A protein surface that mixes greasy and charged side chains poses a chemical problem: a binder gains by covering the former, but pays for every polar group it strips of water and leaves without a partner. The site considered here, on a cation transporter from Azospirillum doebereinerae, was such a surface, made of leucine-rich helices, scattered acidic and basic residues, and proline-containing loops. The binder was a nanobody, with the loops CDR1, CDR2 and CDR3 carried on a framework. All structures and changes in binding described below were computed, not measured.

Target sequence: MTDPHPLLRFVSLLSIAHHIPGRIRLKLAAKDTDLADAIAQAKRFGRLVTEAPGIRSVNVNLLARSCVVEYDADRIPPAAWGDLLAGTPSDAAERLLRALTPPAGAA

Starting nanobody: EVQLVESGGGQVETGGSLRLSCQASGSVDTIFYMAWFRQRPGKEREFVATIRIYTGITTYGSSVKGRFTISRDNAKSTVYLQMNSLKPEDTAVYYCYALDIDGYSWGQGTQVTVSS

Predicted starting complex, target first:
Amino acid sequence: MTDPHPLLRFVSLLSIAHHIPGRIRLKLAAKDTDLADAIAQAKRFGRLVTEAPGIRSVNVNLLARSCVVEYDADRIPPAAWGDLLAGTPSDAAERLLRALTPPAGAA
Amino acid sequence: EVQLVESGGGQVETGGSLRLSCQASGSVDTIFYMAWFRQRPGKEREFVATIRIYTGITTYGSSVKGRFTISRDNAKSTVYLQMNSLKPEDTAVYYCYALDIDGYSWGQGTQVTVSS
């Protein structure tokens, strides 16, 4: 049985390693994740999220278990990342979640 | 869409305990986190606790840390707030909140009253 929202699960594993407005490094928090599945989801994340509104690039480093996202700070408020990942409600965090979890089959 | 129903509110004396429940229904497999907020008399709604549904990662407001515990039962699509060492300042309407990929939902709220 396949997880119906694999990017949602993947995003749930992320934490902020380093952040300046317009550029954020995200790191996988969990160490017990199936490595092959994590690699597959990281590659899918990089491909699909790069096309989202306000995202300029997604650069995945599989060895470091991290990725760097460059984004338009005028379209994605820098605080949205912390709001989303710390669980603070905001409209910007909601839009960011949608950008990071495009539907499967989108394209 | 997600619908949220809170329960477990009531009156309790200072130092007592109470457990709130929030059951989600509808599109529950798209929920990223669930959270508790509260609105104290004359105050704006404030953050209490959150839990990421897929990982169980939790975050707490500073005024409740160490006294309140948020937890989940994914099989029942339910999140709990265990409130210990209650103080009169904890008197509020407690609201459940869920963020999912399509938006957000608020529950109707449940009253907690802590008497001195």

Residues were numbered sequentially along each chain, not by an antibody convention. Every substitution was made in the binder, and each design was built on the running best and compared with it. Initially that was the starting nanobody, which could not be placed on the target with confidence.

The first design carried F32M in CDR1, where the phenylalanine had no contacts that could be trusted. Set against the running best, the variant was predicted to be an inferior binder. Its placement was also uncertain, so no particular interaction could account for the decline. F32 was kept.

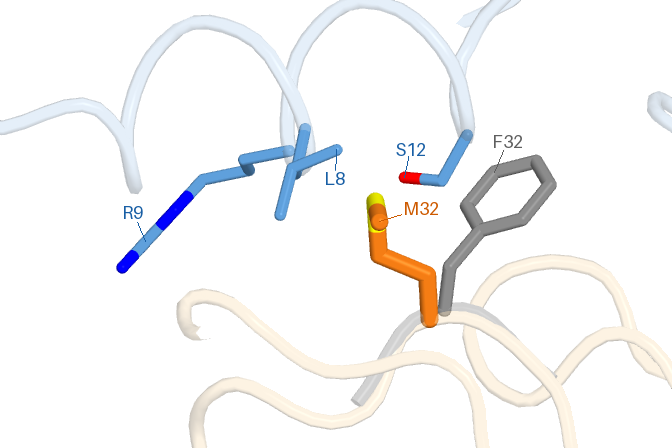
F32M near target L8, R9 and S12, with the old binder laid onto the new pose; in the close-ups the old side chain is gray, the new one orange and target residues blue. Here and below, any dashes link polar atoms that lie close in one sampled model; the text goes by what most predictions agree on, which may be fewer bonds.

D100S replaced a CDR3 aspartate whose contacts were likewise unknown. The substitution made the nanobody a far better binder in prediction, and this design became the running best. The complex now had a defined arrangement, in which S100 only grazed target L97. So slight a contact suggested that the benefit lay in removing the aspartate, whose charge may have been costly beside a hydrophobic surface or may have disfavored a suitable loop shape.

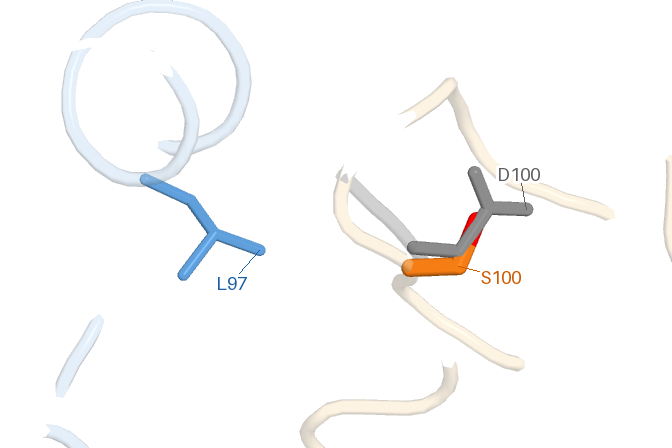
D100S with target L97.

In CDR2, R52 lay against target S12 and hydrogen-bonded to the target backbone at S12, L14 and L85. For R52I, the predicted verdict was no real difference. The isoleucine gave up those bonds and rested on target G87. Binder V28 and M34 reached target M1, and binder D29 formed a backbone hydrogen bond with target H5, while binder T30, T55 and Y97 lost contacts. Gains and losses apparently balanced, and the running best was unchanged.

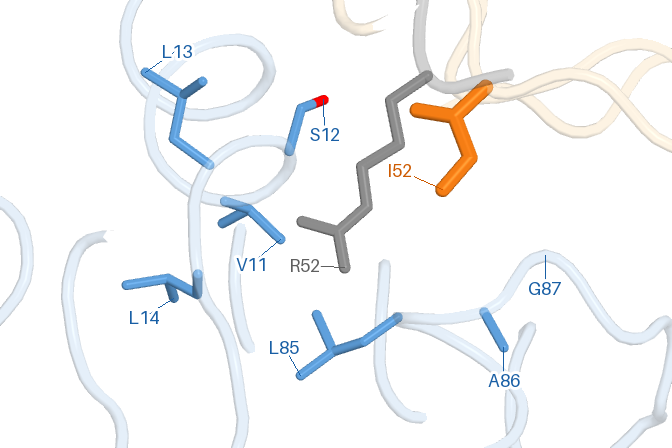
R52I with target S12, L14, L85, A86 and G87.

I101, in CDR3, nestled among target H5, L8, L97 and T101. Introduced into the running best, I101F greatly loosened predicted binding, and the binder could no longer be positioned reliably. The larger, more rigid side chain may have been hard to accommodate with the rest of the interface as it then stood. The substitution was not adopted.

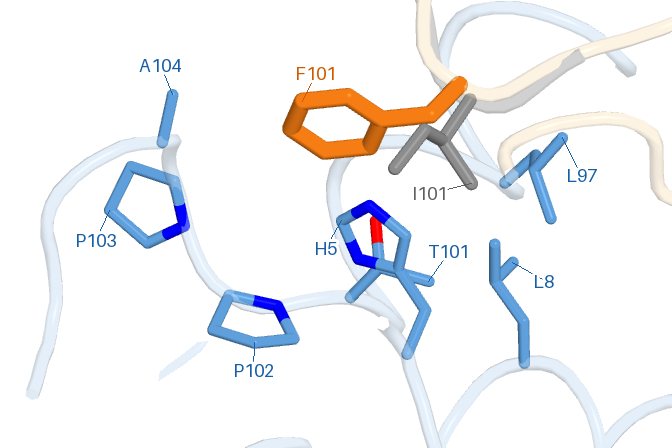
I101F with target H5, L8, L97, T101 and P102.

Y54G removed a CDR2 side chain that lay across target L8 and R9. Compared with the running best, the variant's computed binding was far inferior, and no dependable arrangement remained. Glycine offers no side chain to cover a leucine or the hydrocarbon stem of an arginine, and it makes a loop more flexible. Either effect could have contributed, and Y54 stayed.

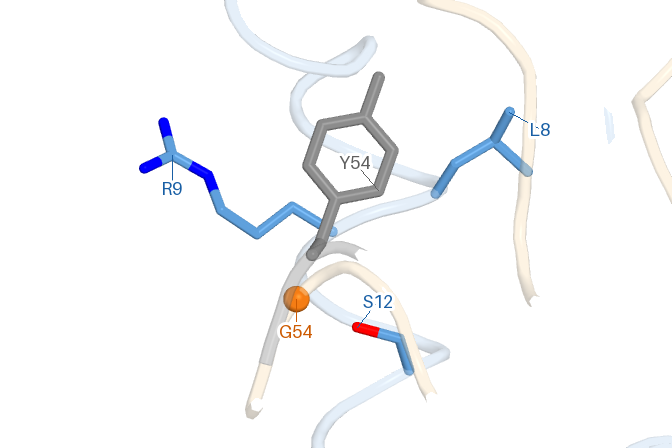
Y54G with target L8, R9 and S12.

Y104F deleted the hydroxyl from a CDR3 tyrosine that leaned on target E94. The change gave a poorer predicted binder and was set aside. The phenylalanine still met E94, and binder D29 gained a contact with target P4, so the contacts did not explain the result. A wholly nonpolar ring may simply have been a worse neighbor for a carboxylate.

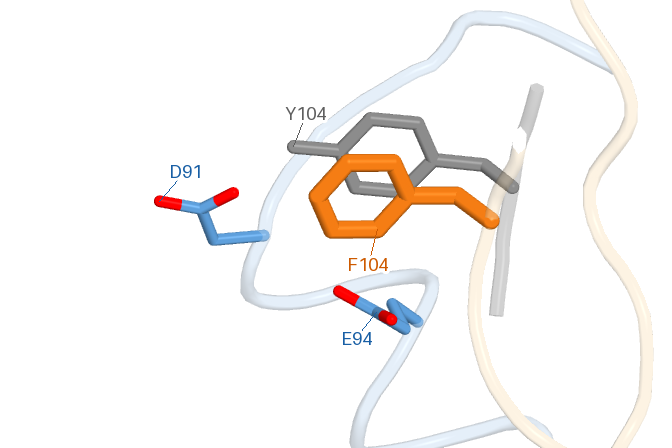
Y104F with target D91 and E94.

The next design made the substitution F32L. In the running best, the F32 ring sat in a largely hydrophobic patch formed by target L8, V11, S12, L84 and L97. The prediction was far worse binding, with no trustworthy placement of the nanobody. Since methionine had also fared poorly here, hydrophobicity alone seemed insufficient, and the patch probably favored the breadth of an aromatic ring. F32 was again retained.

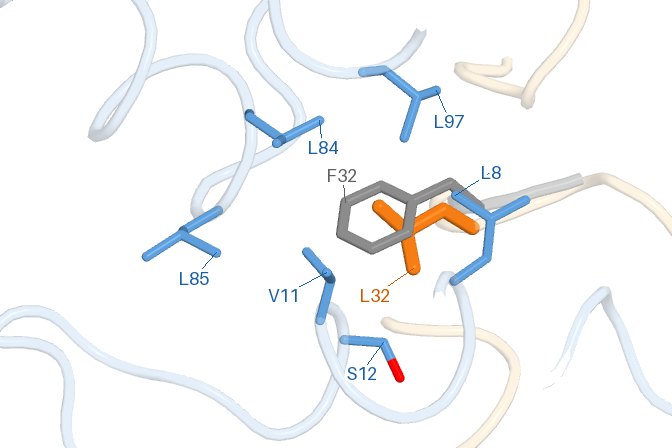
F32L with target L8, V11, S12, L84 and L97.

I57R altered a CDR2 residue that only brushed target S12 and A29. It sharply weakened predicted binding, left the complex undefined and was discarded. The isoleucine's faint contacts hardly explained so large an effect. Arginine may have brought bulk and charge where neither was tolerated, or disturbed the loop itself.

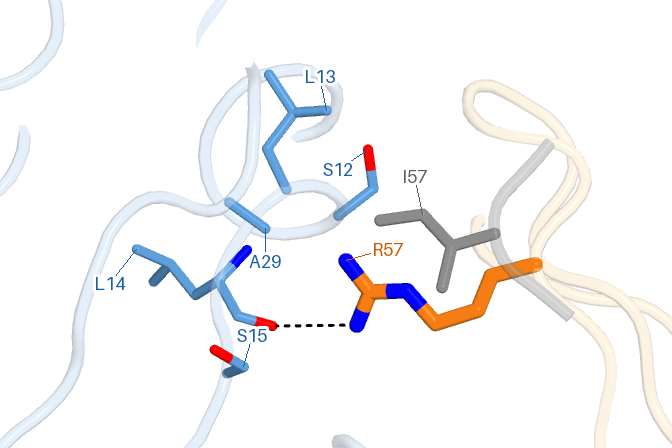
I57R with target S12, L13, L14, S15 and A29.

R52I/I101F/Y104K changed CDR2 and CDR3 together. Beforehand, R52 bonded to the target backbone, I101 lay among target H5, L8, L97 and T101, and Y104 rested on target E94. Set against the running best, this variant was predicted to be far superior, and all three substitutions were carried forward.

K104 formed salt bridges with target D91 and E94. F101 touched target H5, L8, T101 and P102, while I52 skimmed target S12 and L85 through G87. The contacts with target M1 and H5 seen with R52I alone returned, although binder T30, Y54 and T55 each lost some contact. Pairing lysine with an acidic patch was a plausible source of the gain, but Y104K was never tested alone, so no single substitution could be credited. Notably, the set included one that had been neutral by itself and another that had been very harmful: the value of a side chain depended on its company.

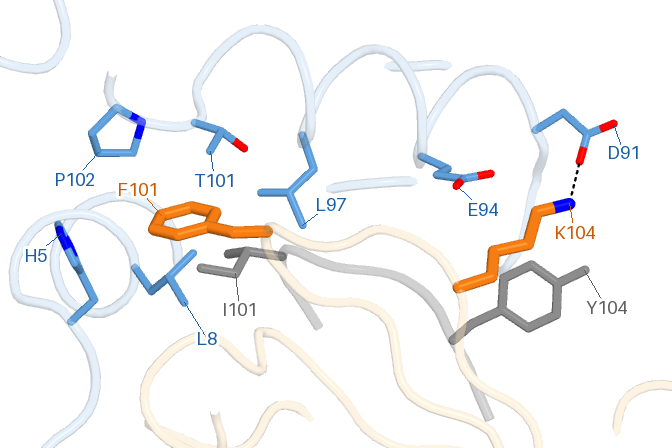
I101F and Y104K with target H5, L8, D91, E94, T101 and P102.

I31Q/I52M/Y54N followed. I31, in CDR1, lightly touched target M1 and L8, I52 skimmed the stretch around target A86, and Y54 covered target P4, R9, S12 and L13. The combination produced a much poorer predicted binder and was dropped. Q31 and M52 made only glancing contacts, and N54 kept just R9. Binder F101 gained some contact, but binder V28, D29 and M34 released target M1 and H5. Losing the ring at 54 was a likely contributor, though its effect could not be separated from the others.

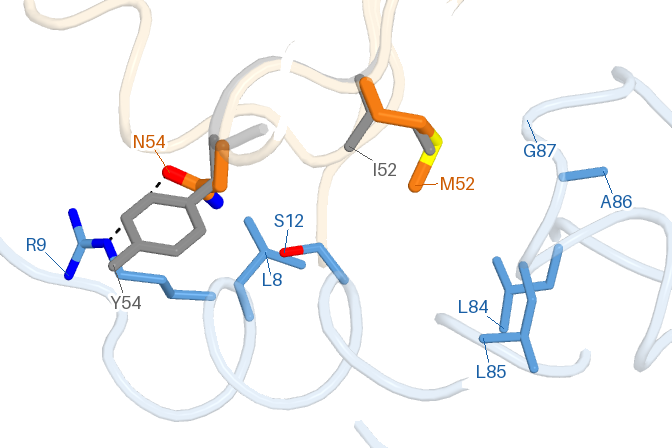
Y54N and I52M with target L8, R9, S12 and L84 through G87.

Y54F/T55E/G103P altered the same tyrosine, the adjacent threonine that touched target S12, and a CDR3 glycine that grazed target E94 and R98. The predicted outcome was worse, and the running best stood. F54 met target P4, L8 and R9, and P103 brushed only R98. E55 formed a salt bridge with target K31 and binder Y97 a hydrogen bond with target E94, but binder K104 lost its bridge to target D91. Proline may have constrained CDR3 unfavorably; in any case, the new ion pair did not ensure a net gain.

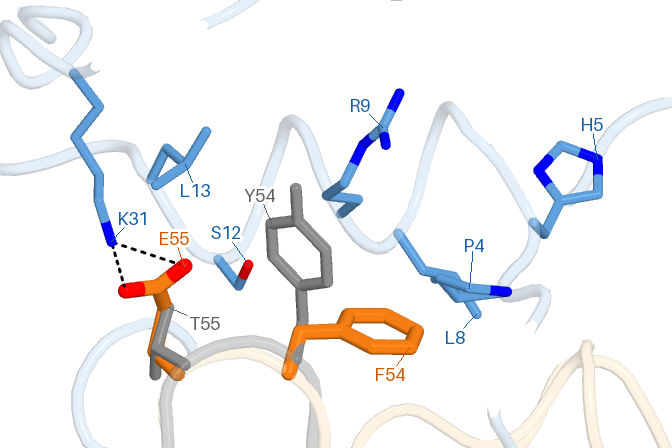
Y54F and T55E with target P4, L8, R9, S12, L13 and K31.

Y33F removed the hydroxyl from a CDR1 ring that lay on target G87 and P89. The substitution tightened predicted binding and gave a new running best. F33 kept those contacts and added target T88, although binder T59 lost a hydrogen bond to the backbone of target A86. Glycine and proline present good surfaces for an aromatic face, and without its hydroxyl the ring may have settled more closely or shed water more cheaply.

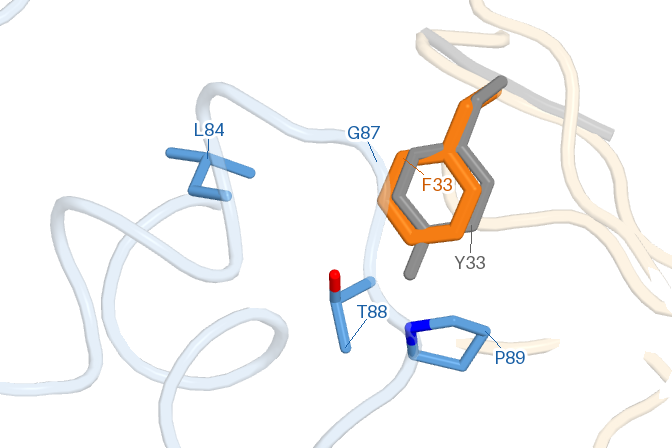
Y33F with target L84, G87, T88 and P89.

D102N neutralized a CDR3 aspartate in marginal contact with target R98. The variant's computed binding was essentially indistinguishable from that of the running best, and it was not taken forward. N102 grazed the same arginine, while binder F101 lost a backbone hydrogen bond to it. The negative charge apparently contributed little, despite the nearby positive one.

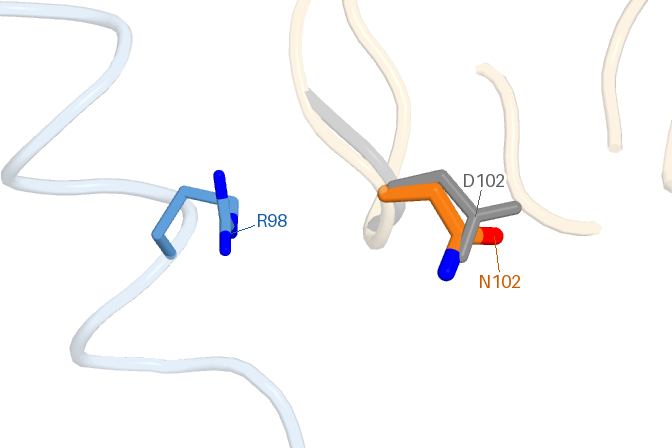
D102N with target R98.

In T30L/F33L/Y97K, the original CDR1 residues were T30, just touching target L8, and F33, spanning target G87 through P89; Y97, in CDR3, also rested on P89. Together the substitutions made a far poorer predicted binder and were rejected. L30 reached target H5, L33 retained only G87, and K97 formed a salt bridge with target E94. Binder K104 lost its bridge to target D91 and its backbone bond to E94, and binder D29 came near the like-charged target D3. Withdrawing both rings from P89 and crowding a second lysine toward E94 were plausible causes, but were not isolated.

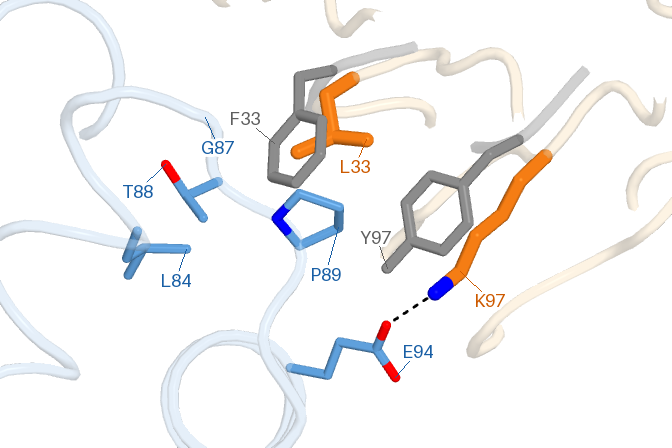
F33L and Y97K with target L84, G87, T88, P89 and E94.

F33Q then changed the ring over target G87, T88 and P89 on its own. It greatly loosened predicted binding, and F33 remained. The glutamine touched G87 and hydrogen-bonded to its backbone, but left T88 and P89. A hydrogen bond, which water could equally supply, was probably poor payment for lost aromatic coverage.

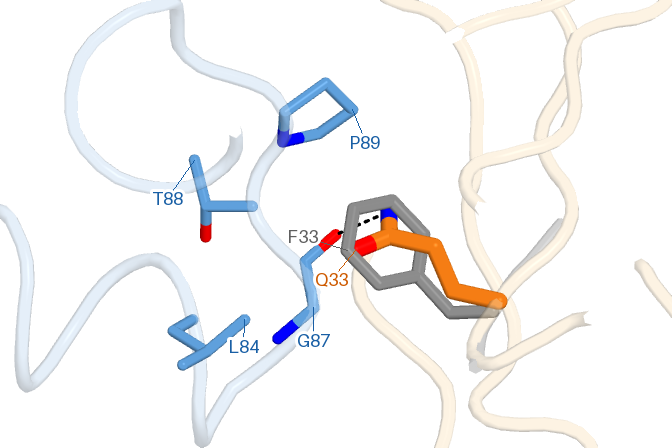
F33Q with target L84, G87, T88 and P89.

T50S/Y54M/G103P involved T50 in CDR2, which touched target G87 and bonded to its backbone; Y54, over target R9, S12 and L13; and G103, close to target E94 and R98. Against the running best, the variant's predicted binding was inferior, and it was not kept. S50 preserved the hydrogen bond but not the packing, M54 lost L13, and P103 grazed only R98. Binder Y97 left target P89 and binder K104 lost its backbone bond to target E94, although binder T59 regained its bond to target A86. Several small losses may have accumulated.

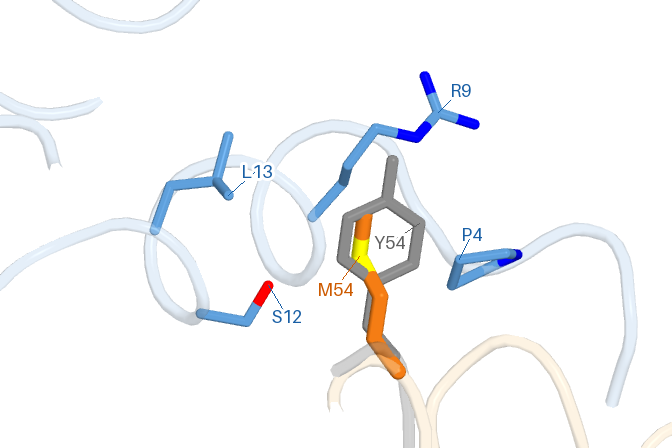
Y54M with target P4, R9, S12 and L13.

The best design overall was therefore the one obtained with Y33F. It carried Y33F/R52I/D100S/I101F/Y104K, had a confidently modelled interface, and was predicted to bind far better than the starting nanobody.

Final sequence: EVQLVESGGGQVETGGSLRLSCQASGSVDTIFFMAWFRQRPGKEREFVATIIIYTGITTYGSSVKGRFTISRDNAKSTVYLQMNSLKPEDTAVYYCYALSFDGKSWGQGTQVTVSS

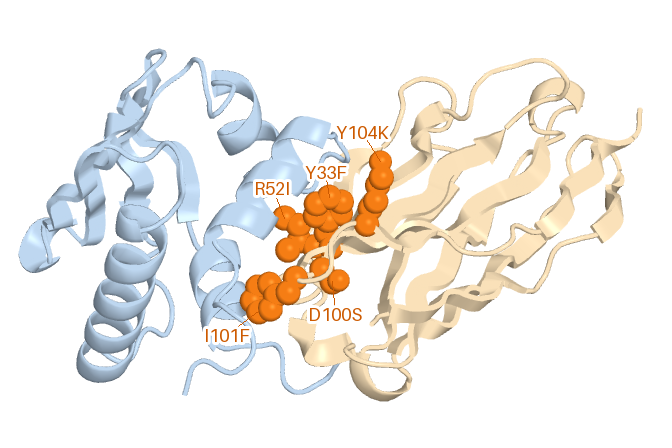
The whole final complex, with the target in pale blue, the binder in pale orange and side chains differing from the start as orange spheres.

For this target, the predictions favored aromatic coverage bordered by matched charge. Binder position 32 was best served by phenylalanine against target L8, V11 and L84, position 33 by phenylalanine over target G87 through P89, and position 54 by tyrosine across target R9, S12 and L13. Phenylalanine at 101 was favored only in combination with isoleucine at 52 and lysine at 104, the latter paired with target D91 and E94. Position 100 preferred a small neutral serine to aspartate, whereas 102 accepted aspartate or asparagine. In the final model, binder F37, F47 and Y97 also surrounded target P89, T50 bonded to target G87, and CDR1, I53 and framework residues N74 and S77 held the start of the target chain.

The predictions argued against replacing the rings at 32, 33 or 54 with nonaromatic side chains, against arginine at 57 and phenylalanine at 104, and, less certainly, against proline at 103, which appeared only in combinations. They gave no support to adding a salt bridge or hydrogen bond at the expense of existing aromatic contacts or the charge pairing of binder K104.